Nanobody design against a bacterial ABM domain-containing protein

A lone cysteine marks the site on this bacterial ABM domain-containing protein. It lies on a strand between a phenylalanine and an isoleucine, near helices bearing hydrophobic residues and arginines. All structures and binding outcomes described here were computed, and none was measured.

Target sequence: MYVVVFEFELDPEKGDRYFELARSLRPEAERIDGFVSVERFESLTRPGHYVSVSFWRDAAAIDRWRQHAEHRRAQAEALERNLFRDFCITVAEVARSYTLAEVEAARSEGRVGWAG

Starting nanobody: QVQLQESGGGTVQPGGSLKLSCSAAPELFSTLATMGWFRQAPGQEREFVAGILFFFDYTYYADSVKGRFTISRDNAMNAVYLQMNSVKAEDTAVYYCAASTRGSKNFREEKFDYWGQGTQVTVSS

Modelled complex:
Amino acid sequence: MYVVVFEFELDPEKGDRYFELARSLRPEAERIDGFVSVERFESLTRPGHYVSVSFWRDAAAIDRWRQHAEHRRAQAEALERNLFRDFCITVAEVARSYTLAEVEAARSEGRVGWAG
Amino acid sequence: QVQLQESGGGTVQPGGSLKLSCSAAPELFSTLATMGWFRQAPGQEREFVAGILFFFDYTYYADSVKGRFTISRDNAMNAVYLQMNSVKAEDTAVYYCAASTRGSKNFREEKFDYWGQGTQVTVSS
């Protein structure tokens, strides 16, 4: 499993267009074979700073998304209109992942320690 | 272990053209956020030439090469290319391919985790 971490700062006047593009792309991302999830968060201390965290089954799924026509068109618009003041993208392989529900299930069954 | 492999270096006349290639191991290429080219002439610091952000396909160039050099990506070959046109004597250097799993607009060499061995480009008549 892979994670893509997209940290970005939006232009205060132009940046709202990013969210329109992201919303329209959501169904296309969900149709990619190997898409797992995506969520976006705003920084608590730096207004206009966000992170998008997406999970993918494998690197090939990420490549299918990178090459998707609608995604590429949205990215070209973002560049042409200067929607971003700055950004950083990180791609990483997931070593471990578990949820609160999984941890709680492990404790209720009397297993010692955390899952992972 | 060799993670990046440059090729295509050689001697070219001023005003001529040359194409450099850098291939990555398939497992590495699938995780890269960026690749770029740096160069180092004798007695000089290594300098940025061109870079590409894989997620956006955004390209960036040093001012000294803008309009003459073009970086491109080839997913089928797990590679990036540097097309060098209208070359000048000042382009004589060892050219290094570099890559990272983290990509930004900032192409400083400390941001790159993987480096090729370098390929010599010599511009001479």

Numbering runs sequentially along each chain and follows no antibody scheme. At the start, the nanobody's CDR3 paired its backbone with target Ile89 and Val91, and its Ser104 rested on the target cysteine, Cys88. CDR2 laid hydrophobic side chains against target Phe6, Leu79, Phe87 and Ile89, while CDR1 reached target Tyr2 and Arg66.

F55W/T101R was predicted to bind better than the starting design. In CDR2, Trp55 kept the phenylalanine's contacts with target Arg66, Gln75 and Ile89 and added Val4, Ile62, Trp65 and His71, suggesting that the larger ring filled a pocket more fully. In CDR3, Arg101 retained the backbone hydrogen bond to target Val91 and also packed against it. Neither substitution was tested alone, and both were carried forward in the current lead.

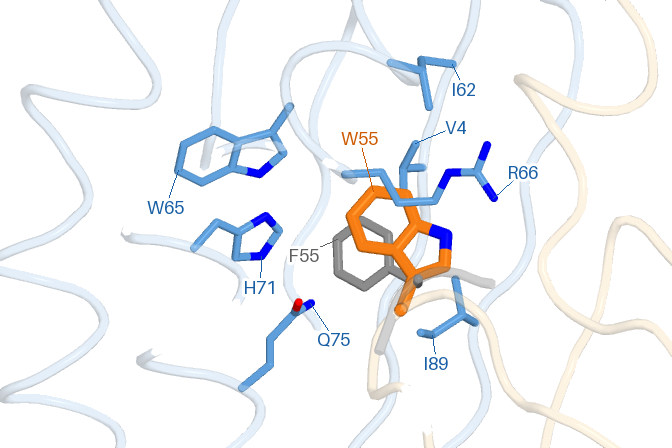
F55W is shown with the old side chain in gray, the new one in orange, and target Val4, Ile62, Trp65, Arg66, His71, Gln75 and Ile89 in blue. Here and below, any dashes link polar atoms that lie close in one sampled model; the text follows the consensus of the predictions, so the two can differ.

S30P/A33G ranked worse than the current lead. In CDR1, Ser30 had rested on target Ala59 and Asp63, and Ala33 had grazed target Ile89, but neither replacement held a contact. Binder Phe29 also lost its backbone hydrogen bond to target Arg66, perhaps because the loop changed shape.

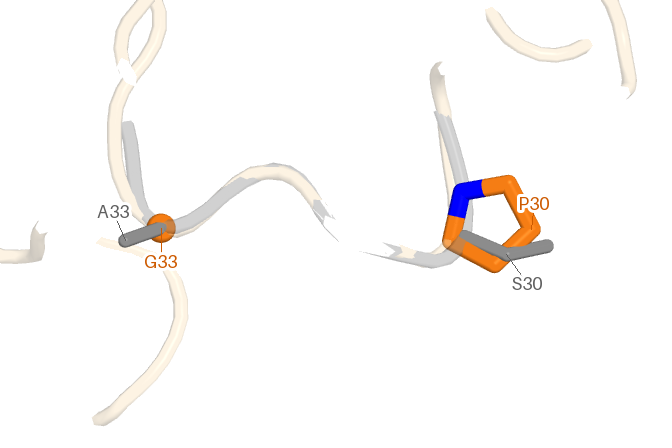
S30P/A33G is shown with the old binder laid onto the new pose and no target residue near enough to draw.

S30P/K105S/K111R was predicted to weaken binding greatly. In CDR3, Ser105 stayed against target Phe87 and hydrogen-bonded to target Asp86, with which Arg111 formed a new salt bridge. These polar gains apparently could not offset the losses in CDR1, where Pro30 left the surface and Thr31 came away from target Val91.

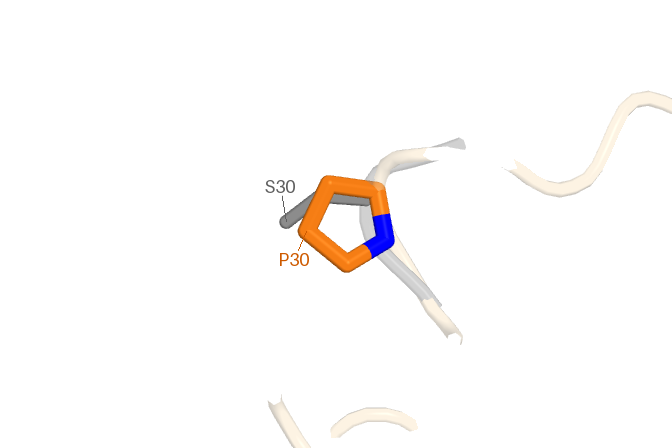
S30P is shown with the old binder overlaid on the new pose and no target residue within drawing range.

L28S/S30P/K105S ranked far worse. CDR1 position 28 had no lasting contact before or after. Pro30 stayed on target Ala59 and Asp63 and made a backbone hydrogen bond to target Arg66 as binder Phe29 lost its own, while Ser105 again bonded to target Asp86. The contacts did not explain so large a drop.

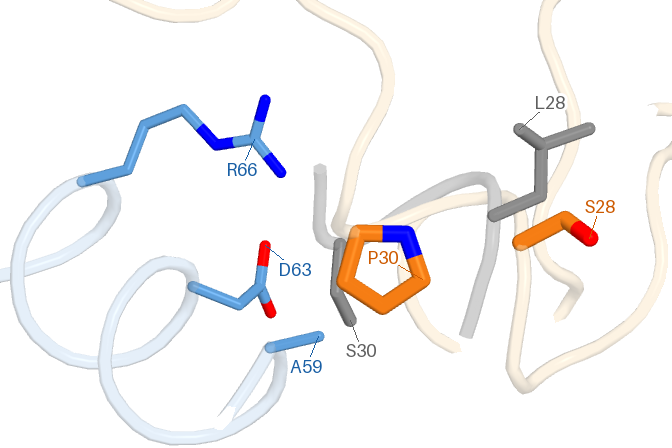
S30P and L28S are shown with target Ala59, Asp63 and Arg66.

For R102K/S104T, the predicted effect was negative. Both CDR3 positions remained against target Cys88, and Lys102 added target Thr90. The losses lay in CDR1, between Phe29 and target Arg66 and between Thr31 and target Ala59, so even conservative changes may have altered how the nanobody sat.

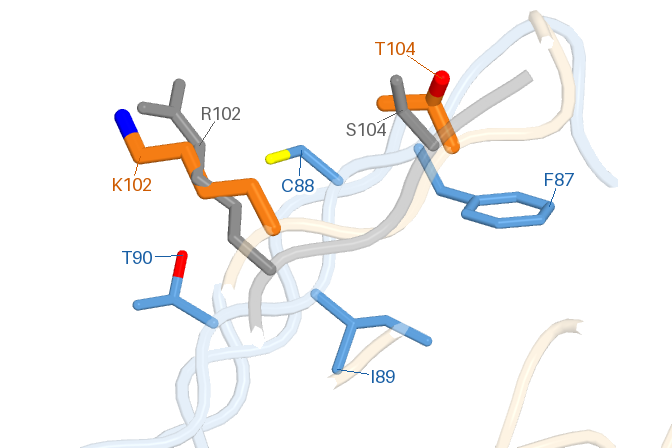
R102K/S104T is shown beside target Phe87, Cys88, Ile89 and Thr90.

F29Y/S104R was predicted to be harmful. Arg104 lay on target Cys88 as the serine had, but Tyr29 gave up the backbone bond to target Arg66, and its CDR1 neighbours lost target Tyr2 and Ala59. That loosening probably outweighed the gains, which included a salt bridge from binder Asp57 to target Arg66.

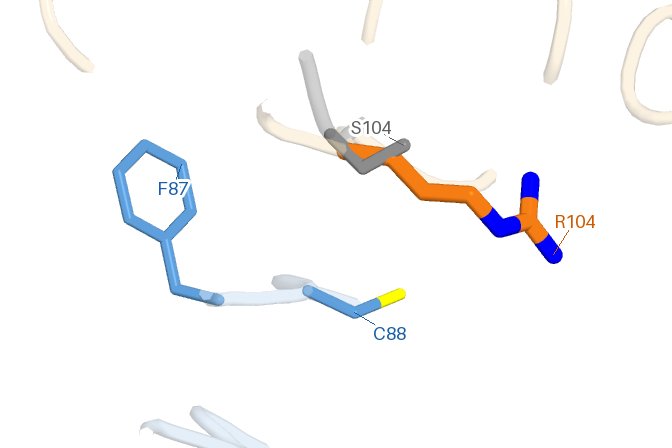
S104R is shown next to target Phe87 and Cys88.

L28S/S30P/S104H was predicted to bind far better and became the current lead. Pro30 nestled among target Tyr2, Ala59, Ile62 and Val91, a hydrophobic patch suited to its ring. Binder Phe29 traded its backbone bond for packing on target Asp63 and Arg66, and Thr31 gained target Ala92. Ser28 made no lasting contact, and His104 kept target Cys88. The same CDR1 pair had fared badly alongside K105S, so its value seemed to depend on CDR3 positions 104 and 105.

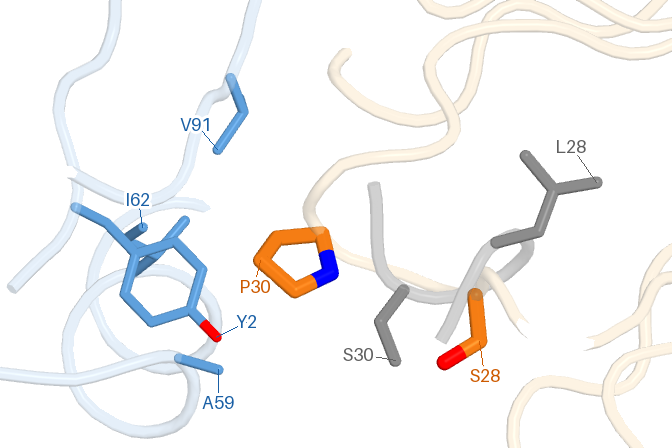
S30P and L28S are shown with target Tyr2, Ala59, Ile62 and Val91, the old binder laid onto the new pose.

T31S/F56H ranked far worse than this new lead. Ser31, a methyl group smaller, lost the threonine's hold on target Tyr2, Val91 and Ala92. In CDR2, His56 kept target Gln75 but lost Phe6, Leu79 and Phe87, a greasy cluster that presumably suited a polar ring poorly. Either loss could have driven the result.

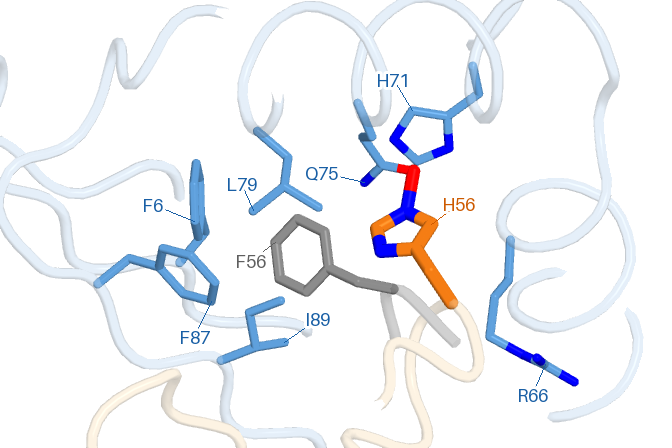
F56H is shown among target Phe6, Arg66, His71, Gln75, Leu79, Phe87 and Ile89.

P30R/R101Q was predicted to bind worse. Arg30 only brushed target Tyr2, and binder Phe29 left target Asp63 and Arg66. Position 101 was marginal in both designs, skimming target Thr90. A long, charged side chain at the proline's hydrophobic patch was the likelier cause, though it was not isolated.

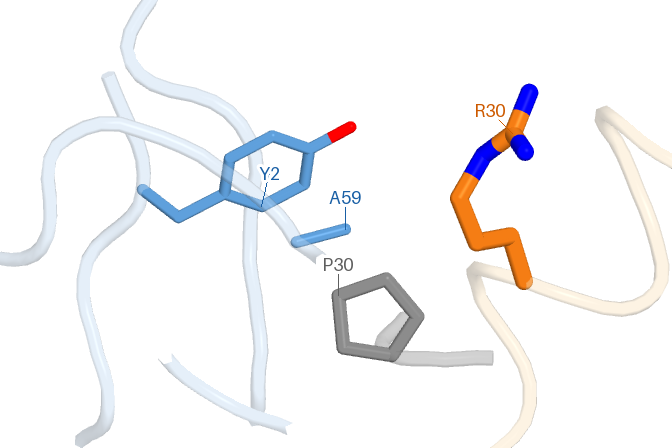
P30R is shown near target Tyr2 and Ala59, with the old binder superposed on the new pose.

F29S/F54L/F56Y had a strongly negative predicted effect. Tyr56 kept the phenylalanine's partners and added target Phe84 and Ile89. However, Ser29 no longer reached target Asp63 or Arg66, and in CDR2 Leu54 lost a backbone hydrogen bond, and Asp57 a salt bridge, to that same arginine. Loosening the grip on it may have been the main cost.

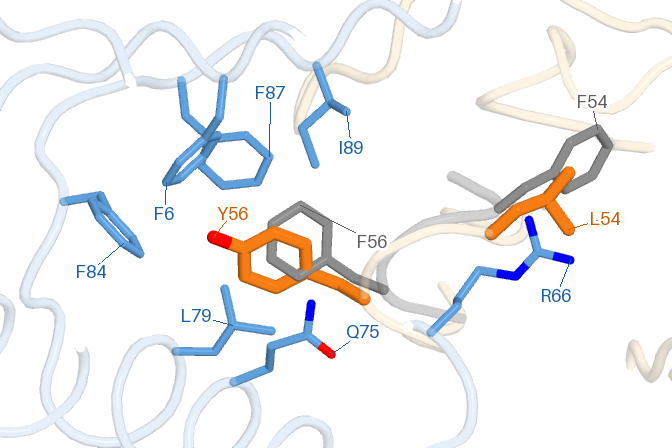
F56Y and F54L are shown with target Phe6, Arg66, Gln75, Leu79, Phe84, Phe87 and Ile89.

A33Q/H104F/N106D was predicted to be very harmful. Gln33 reached further than alanine, touching target Cys88 and hydrogen-bonding to the backbone of target Ile89. In CDR3, Phe104 left the cysteine and Asp106 lost a faint contact with target Asp86, a like charge. The pose shifted, and despite new contacts elsewhere, binder Phe29 parted from target Asp63 and Arg66, and Pro30 from target Tyr2.

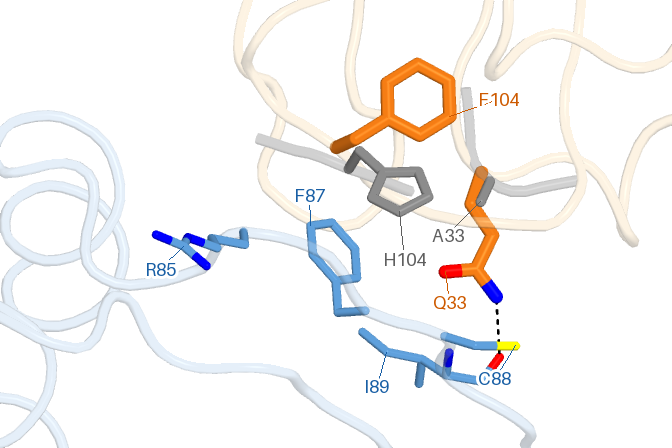
A33Q and H104F are shown with target Arg85, Phe87, Cys88 and Ile89, the old binder laid onto the new pose.

L53M/D57G/G103Y ranked far worse. In the lead, Leu53 leaned on target Phe87, Asp57 paired with target Arg66 and Arg72, and Gly103 bonded backbone to backbone with target Ile89. The variant could not be placed reliably, so its contacts were unknown. Lost charge pairing and crowding along the strand were both plausible causes.

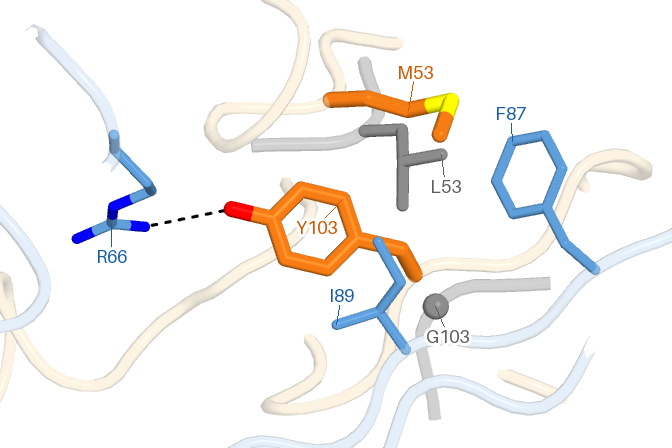
G103Y and L53M are shown with target Arg66, Phe87 and Ile89.

A33G/H104Y was predicted to bind much worse. Tyr104 still covered target Cys88, and Gly33 gave up only a light touch on target Ile89. The damage appeared to be indirect, since binder Phe29 lost target Asp63 and Arg66, and Pro30 lost target Tyr2.

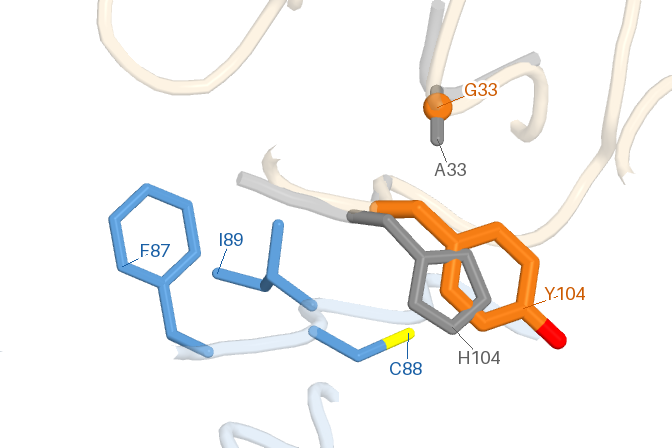
H104Y and A33G are shown by target Phe87, Cys88 and Ile89, with the old binder overlaid on the new pose.

For P30L/T31F/K105L, the predicted effect was large and negative. Phe31 extended to target Glu93, but Leu30 missed the proline's contacts with target Ile62 and Val91, and binder Phe29 lost its packing. Leu105 stayed against target Phe87 without the lysine's hydrogen bonds to the backbone of target Phe84 and Phe87. Extra hydrophobic bulk seemed no substitute for fit.

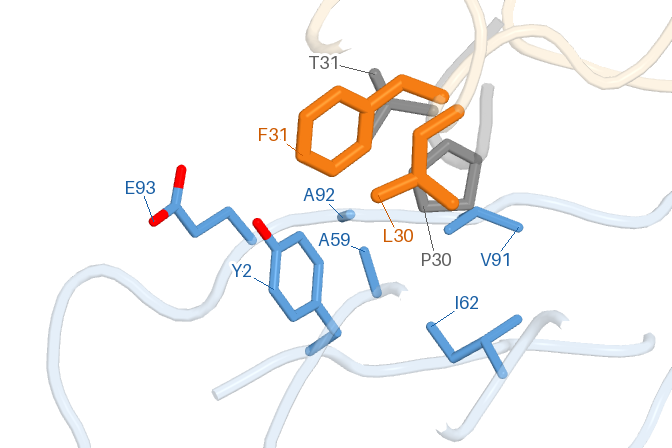
T31F and P30L are shown with target Tyr2, Ala59, Ile62, Val91, Ala92 and Glu93.

P30K/R102I was predicted to weaken binding sharply. Lys30 held none of the proline's contacts. Arg102 had formed a salt bridge with target Glu7, hydrogen-bonded to target Thr90 and lain across Cys88. Isoleucine's side chain can make neither polar interaction, and it merely skimmed the strand.

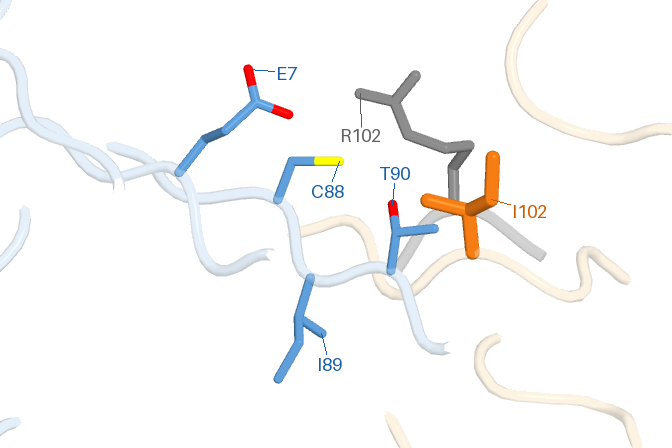
R102I is shown with target Glu7, Cys88, Ile89 and Thr90.

F29Y/R102K/H104P ranked far worse. Tyr29 again held no contact, and Lys102, despite its charge, lost target Glu7 and Thr90. Pro104 left target Cys88, possibly because proline distorted the backbone running along the strand. Binder Pro30 also lost most of its patch.

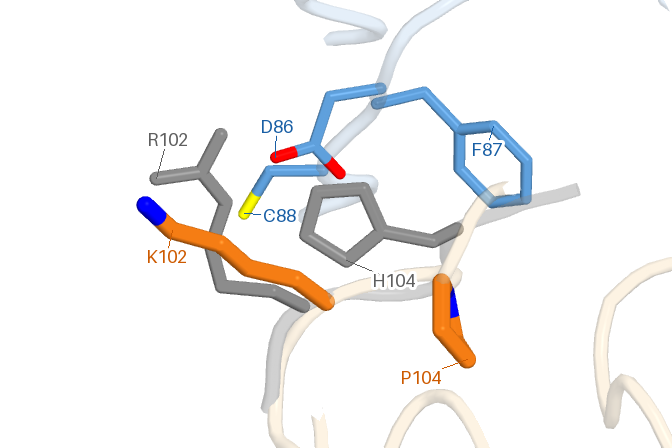
R102K and H104P are shown with target Asp86, Phe87 and Cys88, the old binder laid onto the new pose.

The best design overall was L28S/S30P/F55W/T101R/S104H. It ranked far better than the start, and its interface was predicted with confidence.

Final nanobody: QVQLQESGGGTVQPGGSLKLSCSAAPESFPTLATMGWFRQAPGQEREFVAGILFWFDYTYYADSVKGRFTISRDNAMNAVYLQMNSVKAEDTAVYYCAASRRGHKNFREEKFDYWGQGTQVTVSS

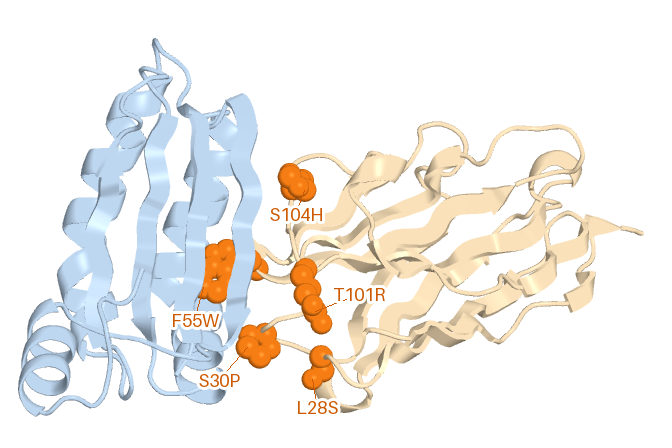
The whole final complex is shown with the target in pale blue, the binder in pale orange and the side chains that differ from the start as orange spheres.

The predictions favored a binder that engaged this target with all three loops. In CDR2, they favored a large aromatic, Trp55, in the pocket by target Ile62 and Trp65, a nonpolar ring, Phe56, against target Phe6, Leu79 and Phe87, and an acid, Asp57, facing target Arg66 and Arg72. In CDR1, they favored Phe29 on target Asp63 and Arg66, with compact Pro30 and Thr31 over target Tyr2 and Val91, although the proline came out ahead only with Ser28 and His104. In CDR3, they favored Arg102 reaching target Glu7, Gly103 and Lys105 pairing with the target's strand, and His104 over target Cys88.

The changes to avoid, by these predictions, were long or charged side chains at binder position 30, a more polar ring at 56, and replacement of Phe29, Ala33, Arg102 or Lys105. All were tested in combinations, so individual blame remained an inference. The most consistent warning sign was CDR1 losing contact with target Arg66, and new contacts elsewhere did not make up for it.